# Designing a minibinder against D,D-heptose 1,7-bisphosphate phosphatase

This site on D,D-heptose 1,7-bisphosphate phosphatase posed a mixed chemical problem: acidic and basic loops lay beside a largely nonpolar helical patch. A 74-residue minibinder had to cover that surface without stranding charges away from water. All structures here were modeled, so read every binding effect as a prediction, not a measurement.

Target: MRAIFLDRDGTLNLEPTDEIVASADQVILHTNVIEGLQILAGLDYKIFILTNQIGIAQKRITEEQFQAVNQKVLELIAPSGVQIIKTYFCPHQPADNCDCRKPKTGMIKQLLAENLDIDVSNSWVIGDRLSDVGLAQAIGSRMILVNMAGKYIEDTAEFVAHDLLDAAQIIQNEG

Starting binder: MTEFQKMNAKLIKEFIKETEEWLAKLKKKDPKLYKILNKIYKGILKDLKKPGPTIKTDKDLQDLLDYIQFKVNQ

Each step mutated the parent sequence, meaning the best design so far. Residues belong to the binder unless assigned to the target.

## Helix 3 across the charged loops and nonpolar patch

Step 1 changed Lys59 to His, Asp60 to Ile, Leu64 to Phe and Lys71 to Gly. On the target, Lys59 had paired with Glu15, Asp60 with Arg129 and Lys151, while Leu64 touched Leu130 and Lys71 hydrogen-bonded to Gln137. As I read the prediction, this was a large loss for binding. Phe64 kept its contact, but those salt bridges and the hydrogen bond vanished, perhaps too much to lose together.

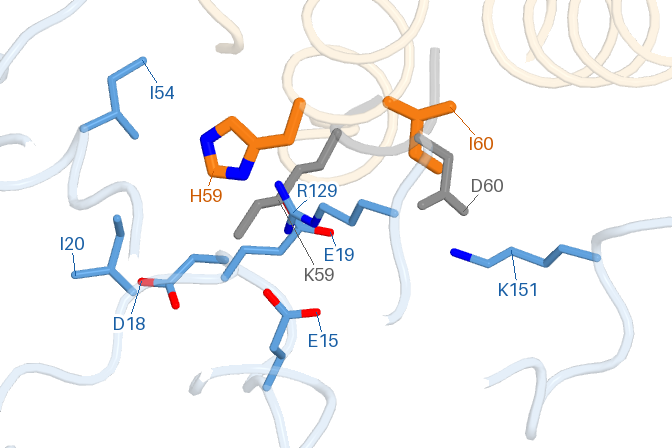
Lys59 to His and Asp60 to Ile (old side chains gray, new orange) near target Glu15, Arg129 and Lys151 (blue). The close-ups each come from a single predicted structure, whose polar contacts are dashed; the text goes by what most predictions agree on, which may be fewer bonds.

Step 2 changed Ile40 to Glu, Lys56 to Arg, Asp60 to Thr and Leu64 to Lys. Their respective target partners had included Tyr152, Glu19, Arg129 and Leu130. The predicted verdict: strongly affinity-reducing. No reliable binding arrangement emerged, possibly because charges had replaced nonpolar packing residues.

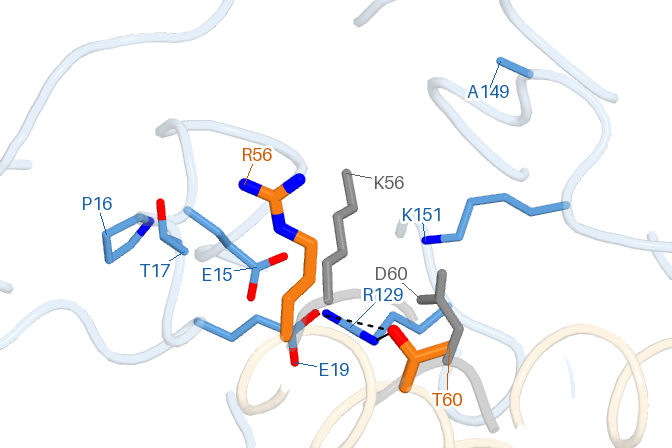
Lys56 to Arg and Asp60 to Thr near target Glu19, Arg129 and Lys151.

Step 3 changed Tyr67 to Phe and Lys71 to Met. Both had hydrogen-bonded to target Gln137, and Tyr67 had covered target Leu130, Val133 and Gly134. The pair greatly weakened predicted binding. Phe67 still met target Leu130 and Gly134, but Met71 found no partner and the binder shifted. Bonding to target Gln137 may have held this helix end in place.

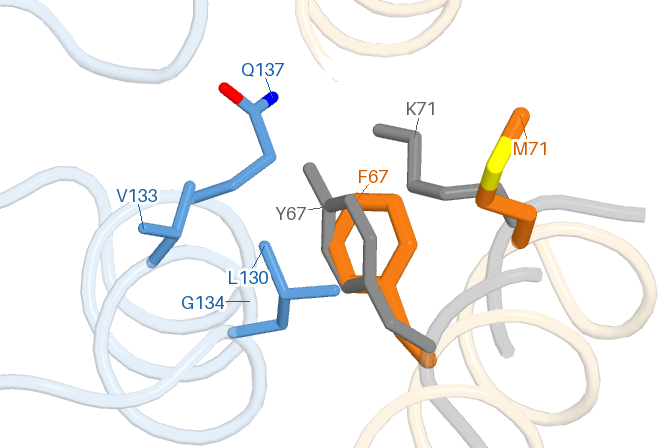
Tyr67 to Phe and Lys71 to Met near target Leu130 and Gln137.

Step 4 changed Ile36 to Tyr and Asp63 to Phe. Ile36 had rested against target Ile153 and Asp155, and Asp63 had hydrogen-bonded to the backbone of target Leu130 and Ser131. The mutations appeared to impair modeled binding severely. The binder could not be placed with confidence; plausibly, a bulky ring could not replace a carboxylate suited to backbone amides.

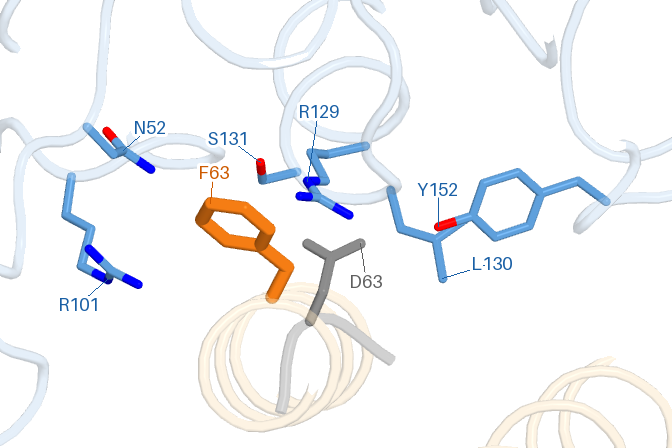
Asp63 to Phe near target Arg129, Leu130 and Ser131.

Step 5 changed Asp60 to Leu, Leu64 to Phe, Asp66 to Glu and Tyr67 to Phe. Asp66 had paired with target Arg101; the others had the partners described above. Introducing these gave no real shift in predicted binding, and the parent sequence stayed. Leu60 leaned on target Lys151, both phenylalanines met target Leu130, and Glu66 kept its salt bridge while reaching target Pro94. Phe67 was tolerated here, perhaps because Lys71 remained.

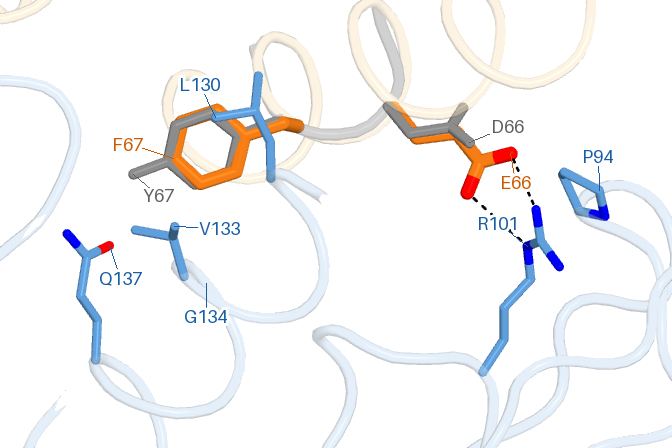
Tyr67 to Phe and Asp66 to Glu near target Arg101, Leu130 and Gln137.

## The acidic loop and neighboring arginines

Step 6 changed Asn8 to Asp, Leu48 to Val, Ile55 to Pro and Lys59 to Leu. The first two had lacked lasting contacts, Ile55 had touched target Thr17 and Asp18, and Lys59 had engaged target Glu15 and Glu19. The set likely made a tighter binder, by prediction, and became the parent sequence. Asp8 paired with target Arg60, Pro55 lay against target Asp18, Glu19 and Ile20, and the Leu59 backbone hydrogen-bonded to target Arg129. Val48 stayed out of contact. Proline often suits a helix start, but no single mutation could be credited.

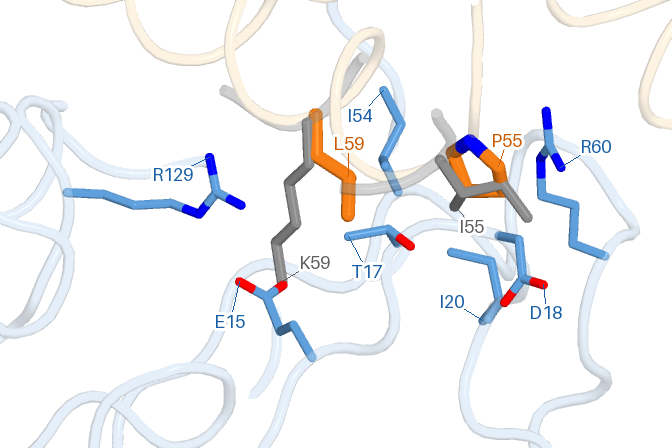
Ile55 to Pro and Lys59 to Leu near target Asp18, Ile20 and Arg129, with the old binder overlaid on the new pose.

Step 7 changed Pro55 to Asn, Asp60 to Trp, Gln62 to Tyr and Asp63 to Lys. Pro55 had met the target's acidic loop, Gln62 target Pro94, and both aspartates target Arg129. To my eye, this was a major predicted loss. No convincing complex formed, and a lysine near that arginine may have been repelled.

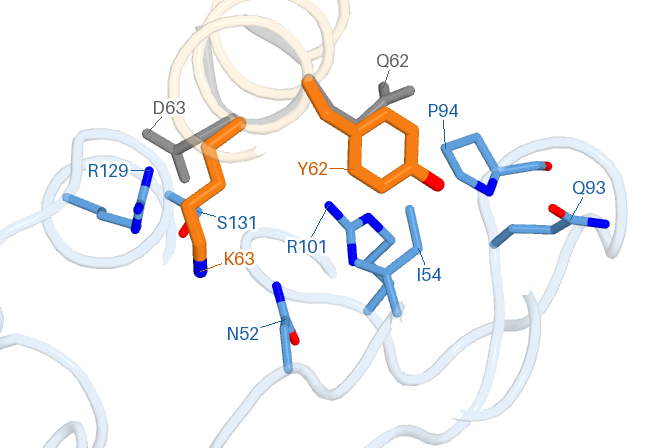
Asp63 to Lys and Gln62 to Tyr, overlaid on the earlier pose, near target Pro94, Arg129 and Ser131.

Step 8 changed Met7 to Gln, Asp8 to Gln, Leu37 to Trp and Leu59 to Gln. Met7 had grazed target Gln58, and the others had contacted target Arg60, Leu130 and Arg129, respectively. The computed assessment: sharply affinity-reducing. The binder's placement became uncertain, leaving no contacts to explain why.

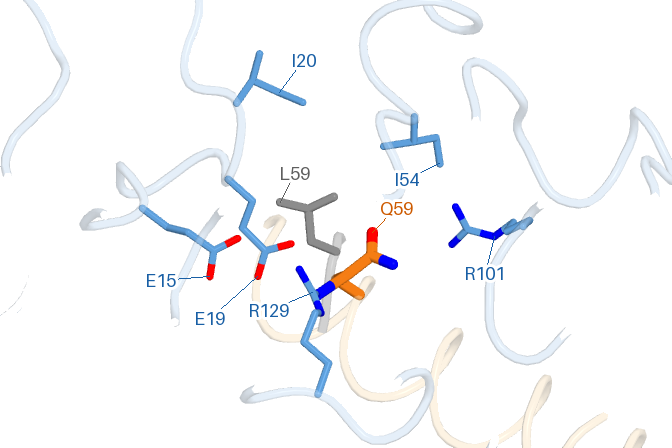
Leu59 to Gln near target Glu19, Ile20 and Arg129.

Step 9 changed Ile40 to Val, Leu59 to Ile, Asp63 to Asn and Asp66 to Phe. Their respective target partners had included Tyr152, Arg129, Ser131 and Arg101. The combination weakened predicted binding drastically. It gave no dependable pose, perhaps because two negative charges were removed opposite a basic surface.

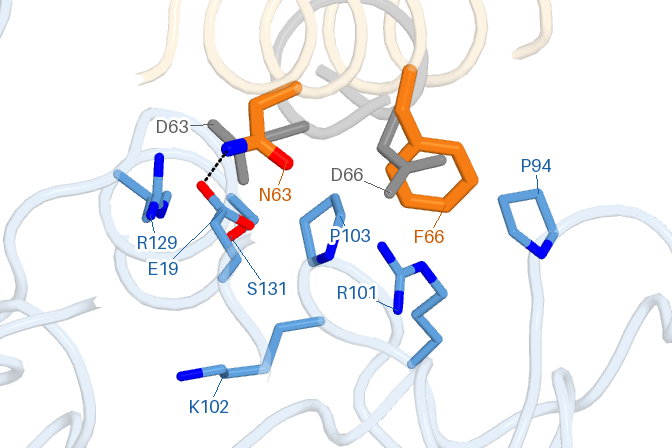
Asp63 to Asn and Asp66 to Phe near target Arg101, Arg129 and Ser131.

Step 10 changed Phe4 to Leu, Thr54 to Asp, Asp60 to Glu and Gln62 to Arg. On the target, these had contacted Arg60, Thr17, the Arg129 and Lys151 pair, and Pro94, in that order. The set appeared to impair computed binding greatly. Leu4 and Asp54 disengaged, Glu60 paired only with target Lys151, and Arg62 moved to target Ile54. Several losses probably added up.

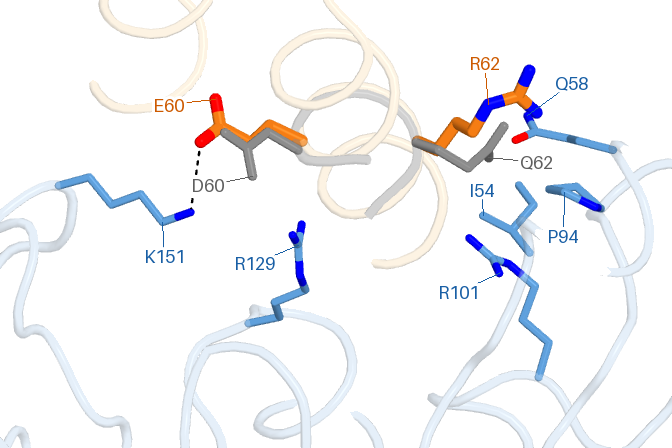
Asp60 to Glu and Gln62 to Arg near target Ile54, Arg129 and Lys151.

## The helical patch around target Leu130

Step 11 changed Met7 to Gln, Pro55 to Ser, Lys56 to Ala and Tyr67 to Leu. Met7 had brushed target Gln58, Pro55 and Lys56 had lined the acidic loop, and Tyr67 had spanned the patch. Introducing them brought a decline in predicted binding. The first three replacements made no stable contact and Leu67 reached only target Leu130, suggesting a cost from reduced packing.

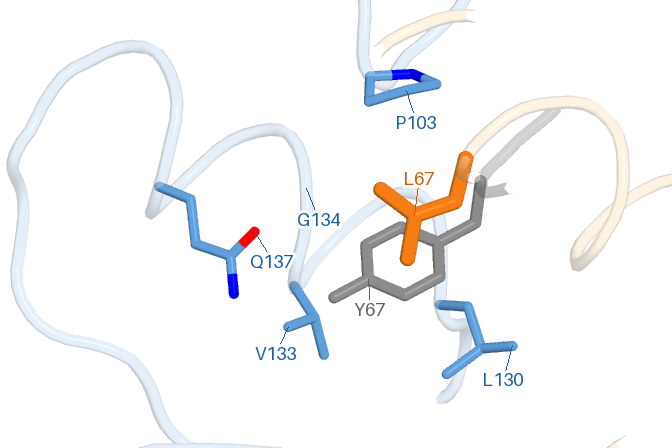
Tyr67 to Leu near target Leu130, Val133 and Gln137.

Step 12 changed Asp60 to Ser and Tyr67 to Ile, replacing the partners of target Arg129 and Lys151 and of the patch. The variant was predicted to be a much looser binder than the parent sequence. It had no trustworthy pose; losing the salt bridges and the ring together may have been responsible.

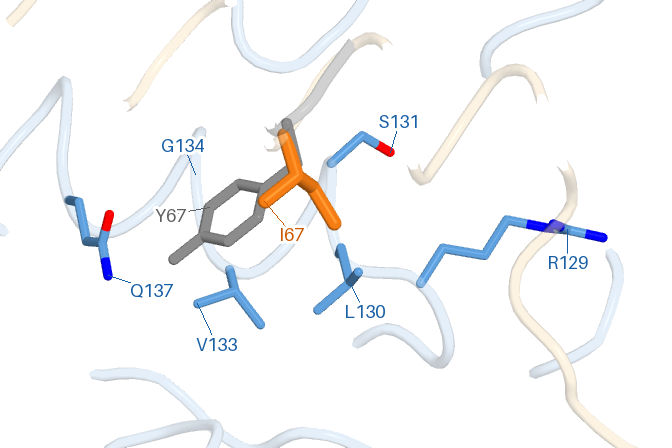
Tyr67 to Ile, overlaid on the earlier pose, near target Leu130 and Gln137.

## The rim around target Arg60 and the start of helix 3

Step 13 changed Pro51 to Glu and Asp58 to Ala. Pro51 had lacked a regular partner, whereas Asp58 had formed a salt bridge with target Arg60. As I see it, this was a predicted gain, and it became the parent sequence. Glu51 only grazed target Thr17, and Ala58 lost the bridge. Phe4 gained target Lys59, while Leu37 left target Leu130. These contacts did not clearly explain the gain.

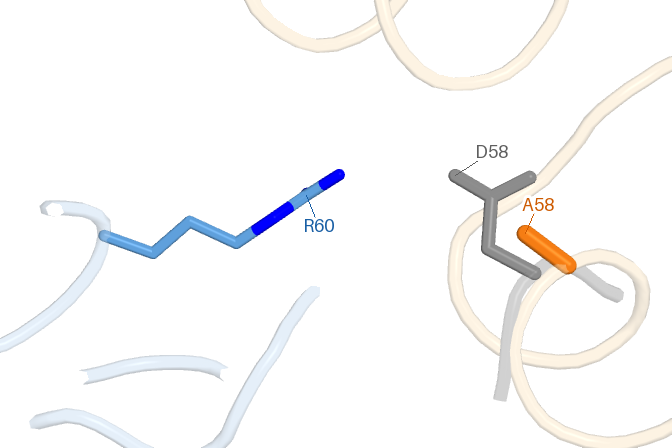
Asp58 to Ala beside target Arg60.

Step 14 changed Met7 to Tyr, Leu59 to Tyr, Asp66 to Asn and Tyr67 to Met. These had contacted target Gln58, Arg129, Arg101 and the patch, respectively. The modeled result: affinity-reducing. Tyr59 hydrogen-bonded to target Gln58 and Arg60, but positions 8 and 66 lost their salt bridges and Met67 missed target Gln137, which probably outweighed the new bonds.

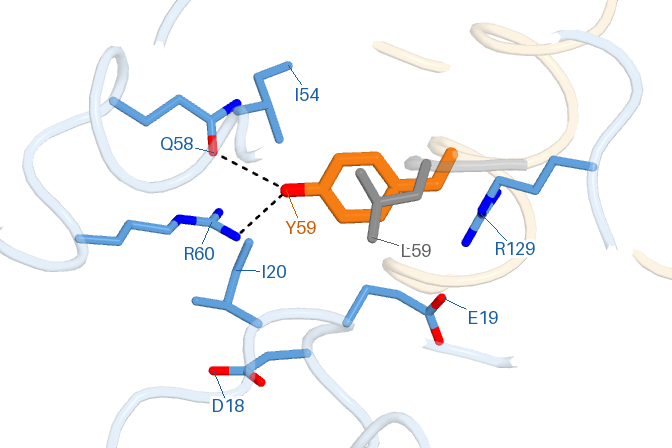
Leu59 to Tyr near target Glu19, Ile54, Gln58 and Arg60.

Step 15 changed Phe4 to Gln, Leu59 to Gln, Asp60 to Glu and Leu64 to Asn. Phe4 had covered target Lys59 and Arg60, the middle two had engaged target Arg129, and Leu64 target Leu130. The mutations weakened predicted binding. Gln4 merely skimmed target Arg60, Gln59 met target Ile54, and Glu60 again paired only with target Lys151. Polar Asn64 was presumably a poorer neighbor for target Leu130.

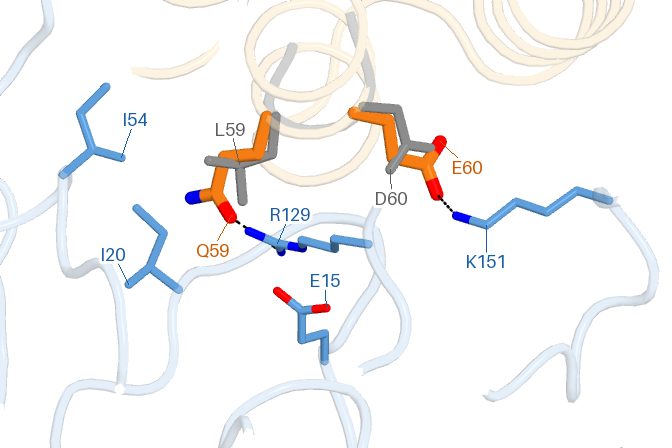
Leu59 to Gln and Asp60 to Glu near target Ile54, Arg129 and Lys151.

Step 16 changed Phe4 to Leu, Met7 to Ala, Thr54 to Ser and Leu59 to Tyr. Their respective target partners had included Arg60, Gln58, Thr17 and Arg129. This appeared to impair modeled binding. Ser54 and Tyr59 kept their partners, but Leu4 lost target Lys59 and Ala7 lost target Gln58, so thinner packing by helix 1 may have contributed.

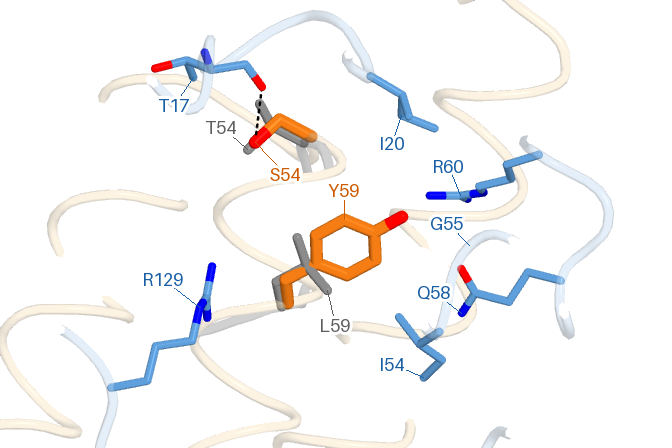
Leu59 to Tyr and Thr54 to Ser near target Thr17, Ile54 and Arg129.

Step 17 changed Phe4 to Met, Pro55 to Glu, Leu59 to Gln and Asp63 to Gln. In order, these had contacted the target's rim, acidic loop, Arg129, and Leu130 and Ser131. Introducing them produced a steep decline in predicted binding. Met4 disengaged, Glu55 and Gln59 met target Asp18, and Gln63 bonded to target Leu130 and Tyr152 but not Ser131. Lost hydrogen bonds and repulsion at the acidic loop were plausible causes.

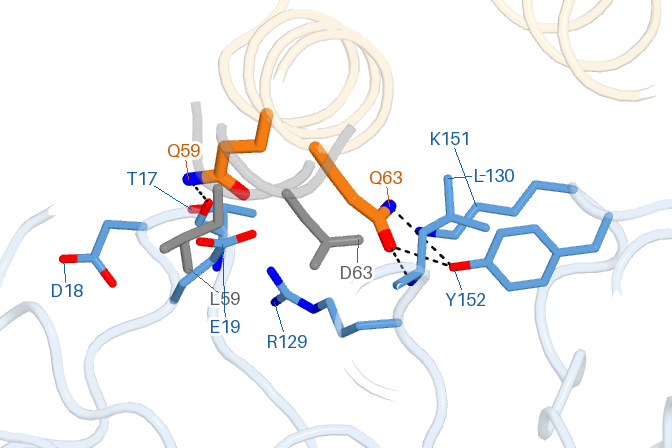
Asp63 to Gln and Leu59 to Gln near target Asp18, Arg129, Leu130 and Tyr152.

## The whole interface

The best design came from step 13 and was predicted to bind far better than the start. It carried Asn8 to Asp, Leu48 to Val, Pro51 to Glu, Ile55 to Pro, Asp58 to Ala and Lys59 to Leu.

Final binder: MTEFQKMDAKLIKEFIKETEEWLAKLKKKDPKLYKILNKIYKGILKDVKKEGPTPKTALDLQDLLDYIQFKVNQ

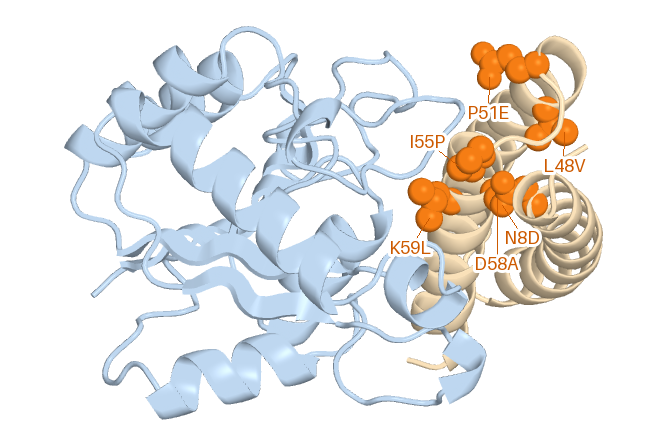
The final complex, with the target pale blue, the binder pale orange and mutated side chains as orange spheres.

Because mutations always came in groups, preferences at single positions remained inferences. On helix 3, the predictions favored Asp63 against the backbone of target Leu130 and Ser131, and an acid at 66 facing target Arg101. Asp60 reached both target Arg129 and Lys151, which Glu did not, although Leu was tolerated in one combination. The patch favored a nonpolar residue at 64 and an aromatic ring at 67, with Lys71 bonding to target Gln137. Phe70 also packed there but was never varied.

Around that core, the predictions favored Pro55 on the acidic loop, Leu59 beside target Arg129, and Phe4, Met7 and Asp8 along the rim, with Ile36 and Ile40 against target Ile153 and Tyr152. They disfavored combinations that replaced Asp63 or Lys71, neutralized position 66, made position 64 polar, or removed the ring at 4 or 67.